Q: The target is the bacterial UPF0235 protein EPO44_18040.

Target sequence: MAFKIWITVKPQAKREEVKKTAEGEYAASVHAPAREGKANEALVELLADHFSVPKSSVKIIRGQTGRKKLVEIT

Starting antibody Fv, numbered sequentially along each chain: VH: QVQLVQSGAEVKKPGASVKVSCKAFGYTFTDYAIHWVRQAPGQGLEWVGWIIIDLDLTNYAQKFQGRVTMTRDTSISTAYMELSRLRSDDTAVYYCARKSNYRSSGRTFSYWGQGTMVTVSS VL: DIQMTQSPSSVSASVGDRVTIACRASQSISKYLNWYQQRPGKAPQLLIYAASNLESGVPSRFSGSGSGTDFTLTINSLQPEDFATYYCQQDYSTPYTFGGGTKLEIK

The predicted pose of the binder on its target:
Amino acid sequence: MAFKIWITVKPQAKREEVKKTAEGEYAASVHAPAREGKANEALVELLADHFSVPKSSVKIIRGQTGRKKLVEIT
Amino acid sequence: QVQLVQSGAEVKKPGASVKVSCKAFGYTFTDYAIHWVRQAPGQGLEWVGWIIIDLDLTNYAQKFQGRVTMTRDTSISTAYMELSRLRSDDTAVYYCARKSNYRSSGRTFSYWGQGTMVTVSS
Amino acid sequence: DIQMTQSPSSVSASVGDRVTIACRASQSISKYLNWYQQRPGKAPQLLIYAASNLESGVPSRFSGSGSGTDFTLTINSLQPEDFATYYCQQDYSTPYTFGGGTKLEIK
């Protein structure tokens, strides 16, 4: 079963972390720069680590270019 | 200290169901997935599935799909694995496990419950 | 599913020996390979993660190497407490899969 969550990304953070901000909503801080490919790659890895799932279980399905992203976890 | 404490051993007949519990201590239960791994006597380890506690989202190995259900009760920090239509080859120790706190550890199983022996005898 | 083939299935060795255990994945798993030690009657314990990184508290006589499809666990100067069964495991994709195990016995 797939599940969708909203992520607000904070690029160039000092600490990488994921914090729940509301039901179905998280803030994710990544070291990576705001350049889109780098921040998105870092986000996928950070969420996979946070949820203890493979990287392939985490996909950005909306908002690839913005800070607020819809992420699907399967 | 992170600790996972499982329910006691079970003896079941073929065709029955079993529900194993895994109570979490020493961390915020909703922050981590729980994985279930089993080991038949004298055999290797077999991954059964995971549950993302915060999302109540499950993923099961295909061989268990349709027979396994993983659930949780966040009010008592407890995860459950139920296996139905038991067969003799389901006889195994069932473990719950959680990943390390370290990000660089990735998706490893650093914390394990003590295991629950489930015996299915005909 | 990704099959993990582990060899040998058992090995007899003496205290002080160097032991090498191999693990092969049926497809590339990059570095997403973990090693576990399991003593009789106990839950597995993580030794090595991401192919080559020692888990906290693991003695330096354990080392891991490899990437892609071929991985190795090495135990230098074997100690009495090292007699156990060792498993590799991939966490590249679900279902997570384990090697068949290598039982290390005292000679």

All structures and binding effects here are computed predictions, not experimental findings.

What does light-chain T94→S do, given that this threonine rests against target P54?

A: It is predicted to be tolerated, and the baseline stays. Serine only grazes P54, so threonine's extra methyl seems dispensable.

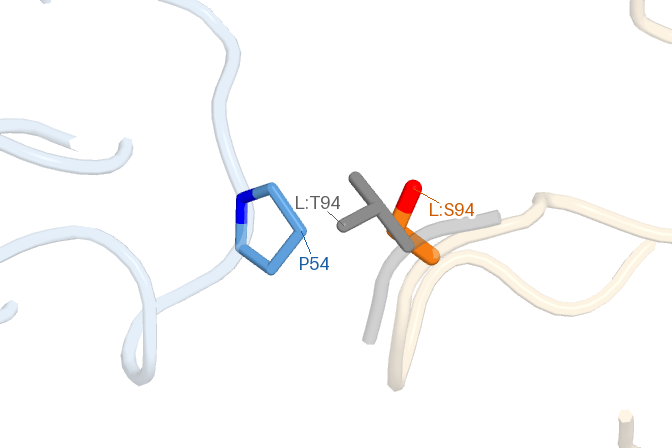
Light-chain T94→S beside target P54, with the old side chain gray, the new one orange and the target blue. Each close-up shows one of several predicted models, with close polar atoms joined by dashes; the text follows the consensus of the predictions, so the two can differ.

Q: Heavy-chain L57 lies against target M1, A2, F3 and I73. What about L57→I?

A: That is predicted to diminish binding. No reliable bound structure emerges, but branching next to the backbone may fit this patch poorly.

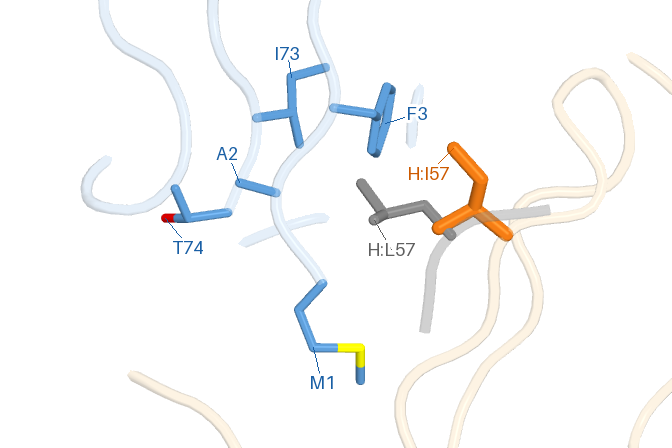
Heavy-chain L57→I with target M1, A2, F3, I73 and T74.

Q: And heavy-chain G106→K, where glycine just brushes target D49?

A: Predicted binding is about unchanged, so glycine stays. Lysine also only brushes D49, forming no salt bridge despite the opposite charges.

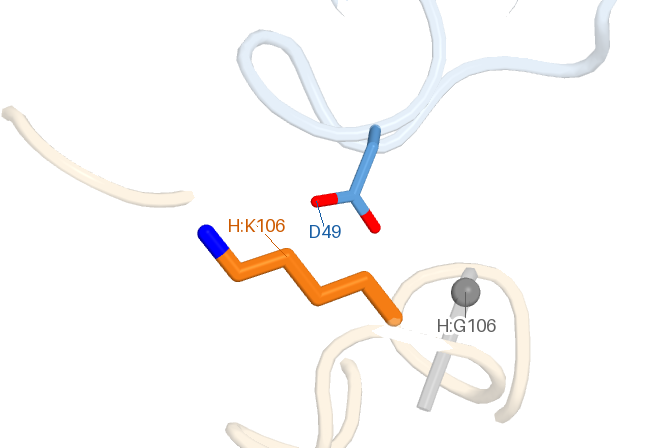
Heavy-chain G106→K near target D49.

Q: Heavy-chain A33 lightly touches target F51 and S52. How does A33→D fare?

A: It is predicted to be damaging. The mutant's placement is uncertain, though a carboxylate may be costly to bury here.

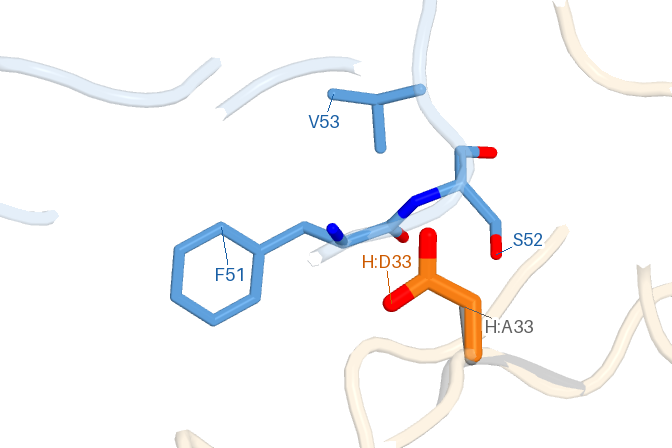
Heavy-chain A33→D overlaid on the baseline pose, with target F51, S52 and V53.

Q: What if heavy-chain L57→W, on the target's M1 patch, joins light-chain Y92→N, which skims target P54 and S56?

A: The pair is predicted to be tolerated but is not kept. Tryptophan holds target M1, A2 and F3 while losing I73, and asparagine skims what tyrosine did. The patch apparently has room for a ring.

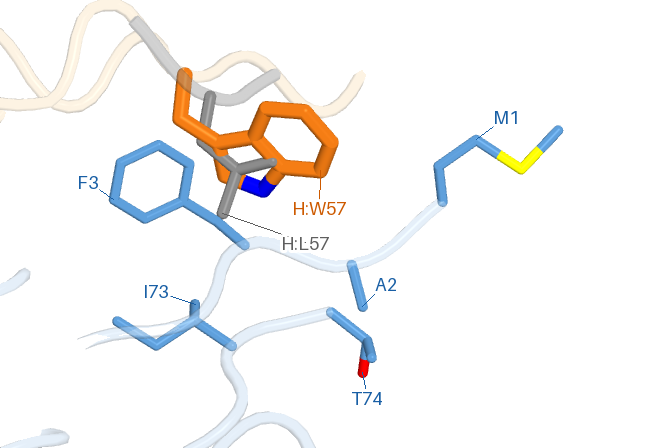
Heavy-chain L57→W with target M1, A2, F3, I73 and T74.

Q: How about heavy-chain N101→R with light-chain T94→S and Y96→F? N101 has no stable contact, and the others lean on target P54.

A: This mutant is predicted to boost binding and becomes the baseline. Heavy-chain R101 lies against target D49 and H50, hydrogen-bonding to the H50 backbone. Light-chain F96 covers target V53 and P54, while S94 makes only glancing contacts. Heavy-chain R103 also takes over from R107 in the salt bridge to target E45. A better grip on that helix may explain the gain, but no edit can be credited alone.

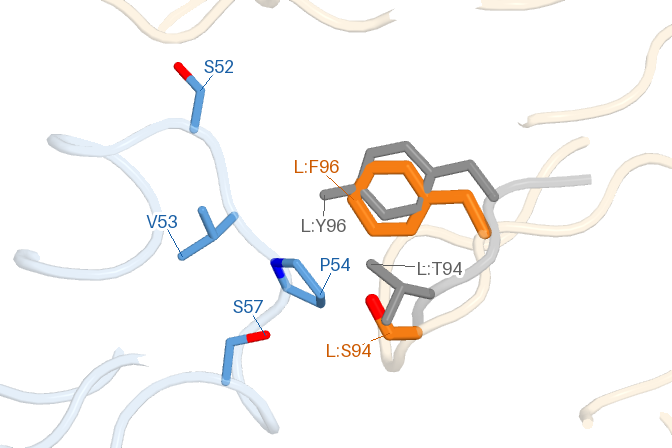
Light-chain Y96→F and T94→S with target S52, V53, P54 and S57.

Q: Light-chain D91 grazes target P54 and K55, and light-chain F96 covers V53 and P54. What of D91→L with F96→K?

A: They are predicted to be severely damaging, with no dependable pose. Putting a charge against nonpolar valine and proline is one plausible cause.

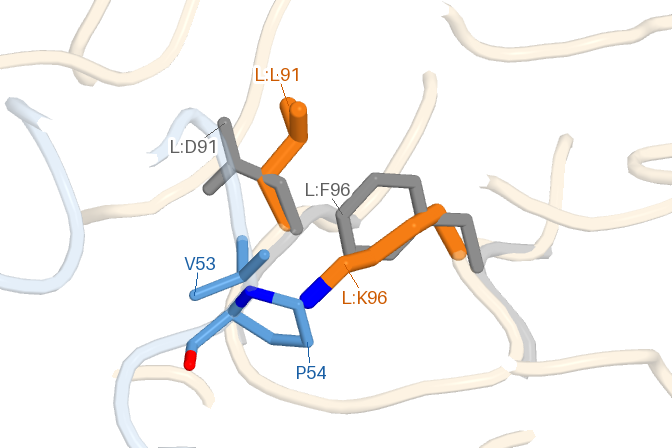
Light-chain D91→L and F96→K overlaid on the baseline pose, with target V53 and P54.

Q: Consider heavy-chain I52→M and T58→W with light-chain S93→Q. I52 sits against target F51 and V53, T58 has no lasting contact, and S93 brushes target P54 and S56.

A: Predicted binding falls sharply, and the complex is poorly defined. Larger side chains may crowd a close fit, though the culprit is unclear.

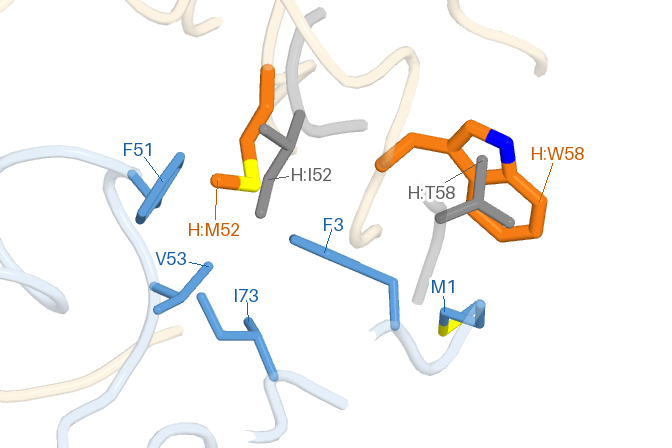
Heavy-chain I52→M and T58→W with target M1, F3, F51, V53 and I73.

Q: Heavy-chain K99 contacts target S52, and heavy-chain S105 pairs backbones with target E16. What follows from K99→H and S105→W?

A: They are predicted to diminish binding greatly. Without a trustworthy structure, poor accommodation of either ring is only a guess.

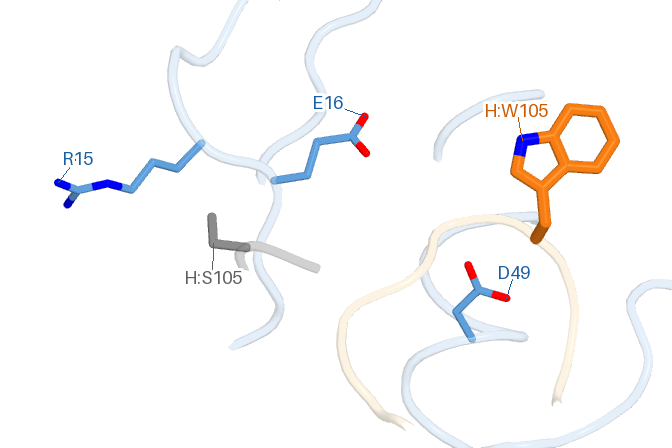
Heavy-chain S105→W overlaid on the baseline pose, with target R15, E16 and D49.

Q: Heavy-chain F109 has no consistent target contact. What does F109→G do?

A: It is predicted to be advantageous and is carried forward. Glycine makes no lasting contact either, but heavy-chain R101 gains a hydrogen bond to target H50, R103 settles against target E16, and the S104 backbone bonds to target D49. Removing the ring may let this loop, CDR-H3, seat better.

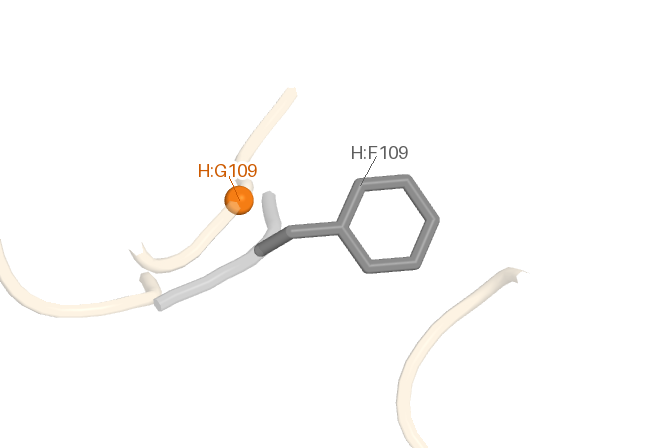
Heavy-chain F109→G, with no target residue near enough to show.

Q: What about heavy-chain Y102→G and light-chain S94→Q, whose backbones bond to target D49 and S56, respectively?

A: The mutant is predicted to be damaging. Glutamine reaches target P54 and S57, but glycine loses hold, and heavy-chain R101 gives up its D49 packing and H50 bonds. Glycine here may loosen the loop's contact segment.

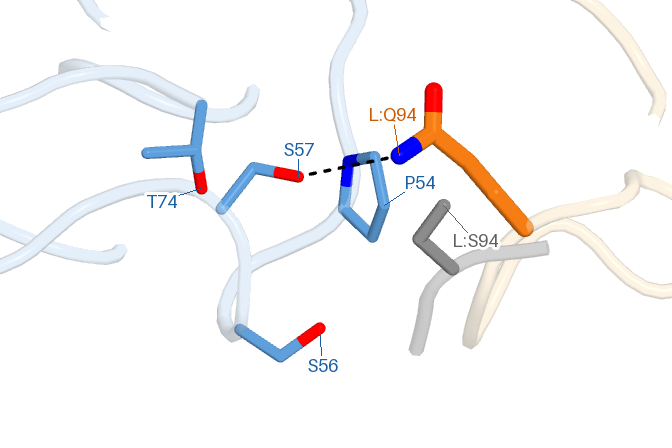
Light-chain S94→Q with target P54, S56, S57 and T74.

Q: And heavy-chain R101→N with Y102→R? Both originals engage target D49, and R101 also holds H50.

A: These edits are predicted to diminish binding. R102 forms a salt bridge with D49, but N101 hardly reaches the target, and heavy-chain R103 and S105 lose hydrogen bonds. Shifting the charge along the loop apparently cannot replace that network.

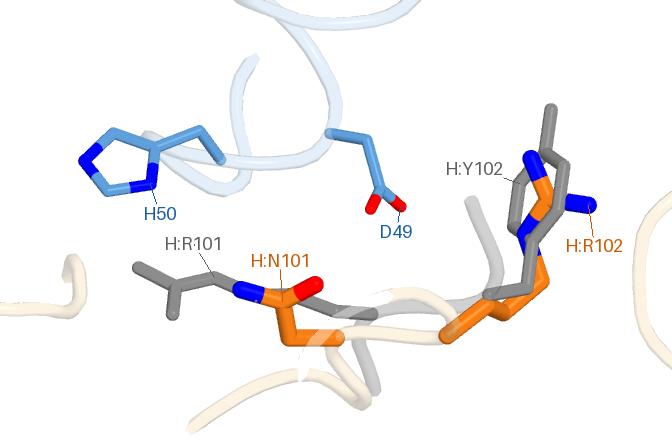
Heavy-chain R101→N and Y102→R with target D49 and H50.

Q: Heavy-chain L57 now meets target M1, F3 and I73, while heavy-chain K99 meets S52. How do L57→F and K99→T fare?

A: Together they are predicted to be highly damaging. No settled pose emerges. Losing lysine's reach may matter, but this mutant cannot separate the edits.

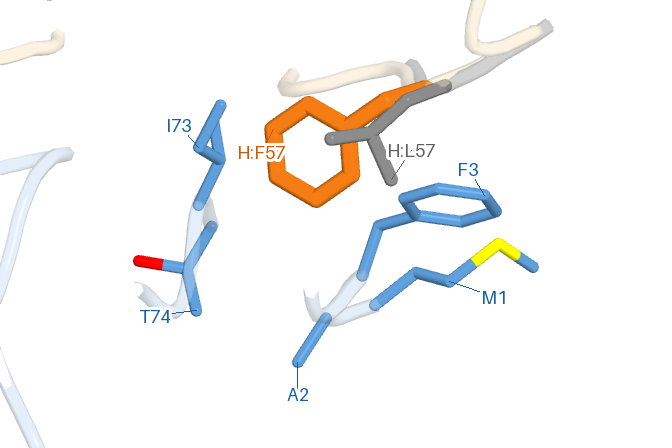
Heavy-chain L57→F overlaid on the baseline pose, with target M1, A2, F3, I73 and T74.

Q: What of heavy-chain K99→L, at target S52, with heavy-chain R101→I, at target D49 and H50?

A: Predicted binding drops steeply. L99 and I101 make backbone hydrogen bonds to S52 and D49, respectively, and I101 rests on target S52 and V53. The H50 bonds vanish, however, as does heavy-chain R103's salt bridge to target E16. Nonpolar packing seems a poor substitute here.

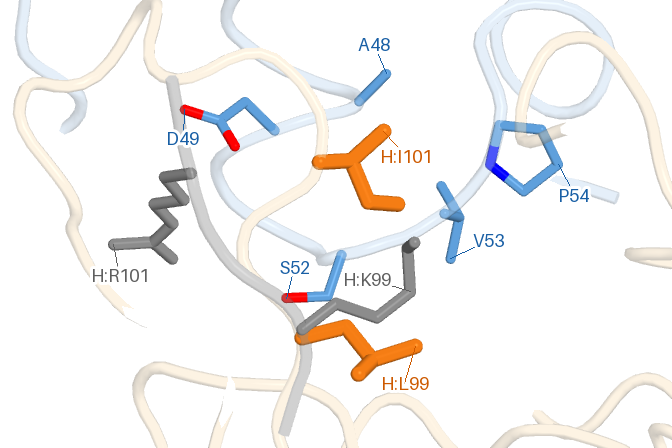
Heavy-chain K99→L and R101→I, baseline overlaid on the new pose, with target A48, D49, S52, V53 and P54.

Q: Take heavy-chain W50→I, Y102→K and R103→H. W50 covers target V53 and T74, Y102 bonds to target D49, and R103 forms salt bridges with target E16 and E45.

A: The combination is predicted to diminish binding markedly. I50 instead meets target S52, K102 meets target H50, and H103 lies against target E17, V18 and H50. Losing both the broad ring and arginine's salt bridges probably shifts the interface.

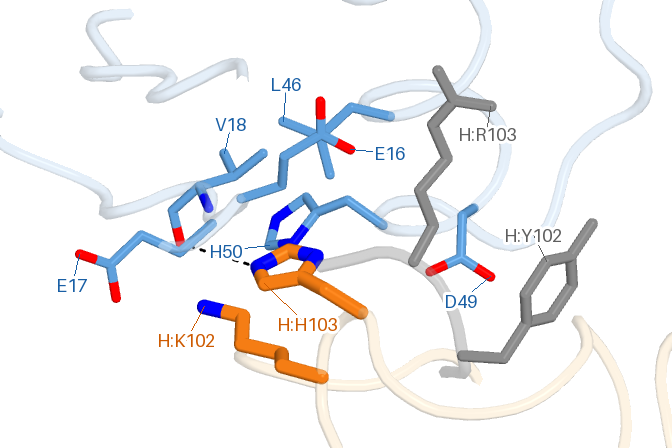
Heavy-chain Y102→K and R103→H, baseline overlaid on the new pose, with target E16, E17, V18, D49 and H50.

Q: How about heavy-chain A33→G and S105→P with light-chain D91→Y? S105 hydrogen-bonds to target R15 and E16, while the others only skim the target.

A: This is predicted to be very damaging. G33 and P105 make no stable contact, and Y91 grazes target P54. Proline lacks a backbone NH and restricts the loop, which could explain the lost pairing with E16, though the other edits may contribute.

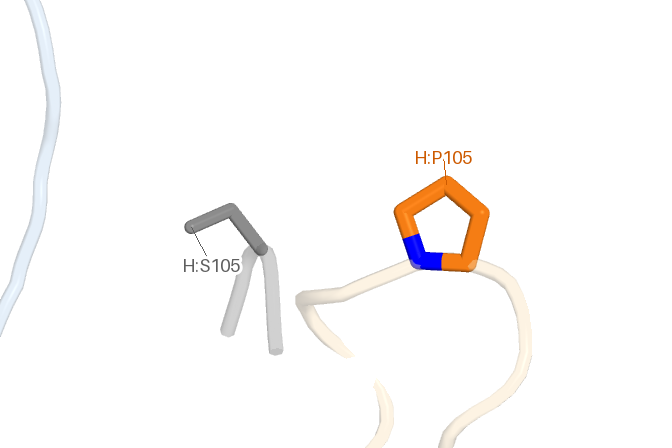
Heavy-chain S105→P, baseline overlaid on the new pose, with no target residue near enough to show.

Q: What happens with heavy-chain L57→F, at target M1, F3 and I73, plus heavy-chain S105→R, at target R15 and E16?

A: The pair is predicted to boost binding and becomes the baseline. F57 keeps leucine's contacts and adds target A2 and T74. R105 retains the backbone pairing with E16 and lies against R15 despite their like charges. Wider aromatic coverage may help, although neither edit is isolated.

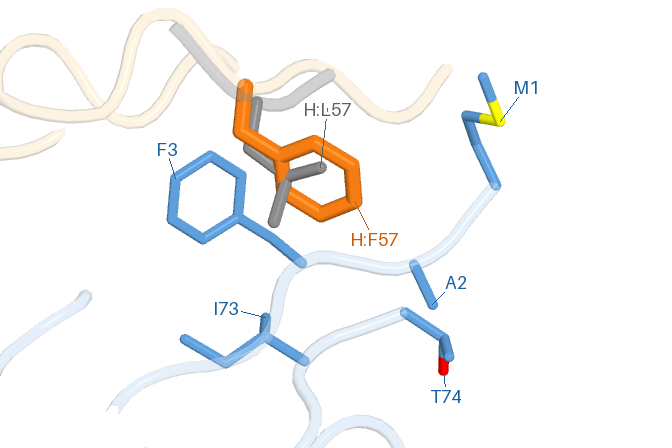
Heavy-chain L57→F with target M1, A2, F3, I73 and T74.

Q: Which design is best overall?

A: This baseline, predicted to bind far better than the start. It carries heavy-chain L57→F, N101→R, S105→R and F109→G, plus light-chain T94→S and Y96→F.

Its sequence: VH: QVQLVQSGAEVKKPGASVKVSCKAFGYTFTDYAIHWVRQAPGQGLEWVGWIIIDLDFTNYAQKFQGRVTMTRDTSISTAYMELSRLRSDDTAVYYCARKSRYRSRGRTGSYWGQGTMVTVSS VL: DIQMTQSPSSVSASVGDRVTIACRASQSISKYLNWYQQRPGKAPQLLIYAASNLESGVPSRFSGSGSGTDFTLTINSLQPEDFATYYCQQDYSSPFTFGGGTKLEIK

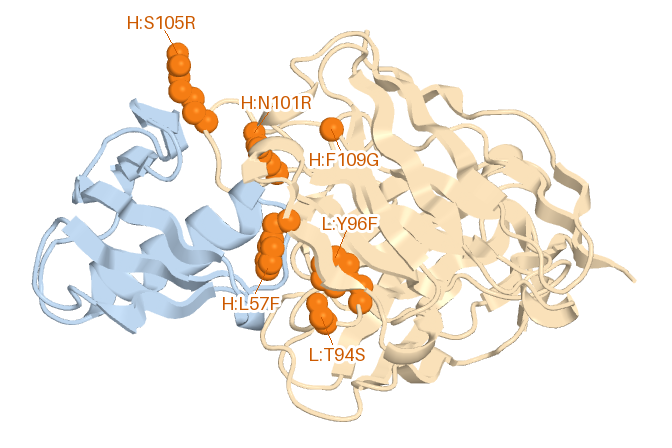
The final complex, with the target pale blue, the antibody pale orange and the changed side chains as orange spheres.

Q: What does this target want from a binder?

A: The predictions favor hydrophobic packing beside a basic, hydrogen-bonding loop. Heavy-chain W50, I52, L55 and F57 cover the target surface around F3, F51, V53 and I73, while light-chain F96 covers target P54. At the edge, acidic heavy-chain D54 pairs with target K20.

In heavy-chain CDR-H3, they favor lysine at 99 against target S52, arginine at 101 for target D49 and H50, and arginine at 103 for target E16 and E45. The loop's backbone bonds to the target at 102, 104 and 105, apparently helped by glycine at 109.

They disfavor heavy-chain isoleucine at 57 and aspartate at 33. Replacing heavy-chain K99, R101, Y102 or R103, or placing proline at heavy-chain 105 or lysine at light-chain 96, also looks risky, though that evidence comes only from combined edits.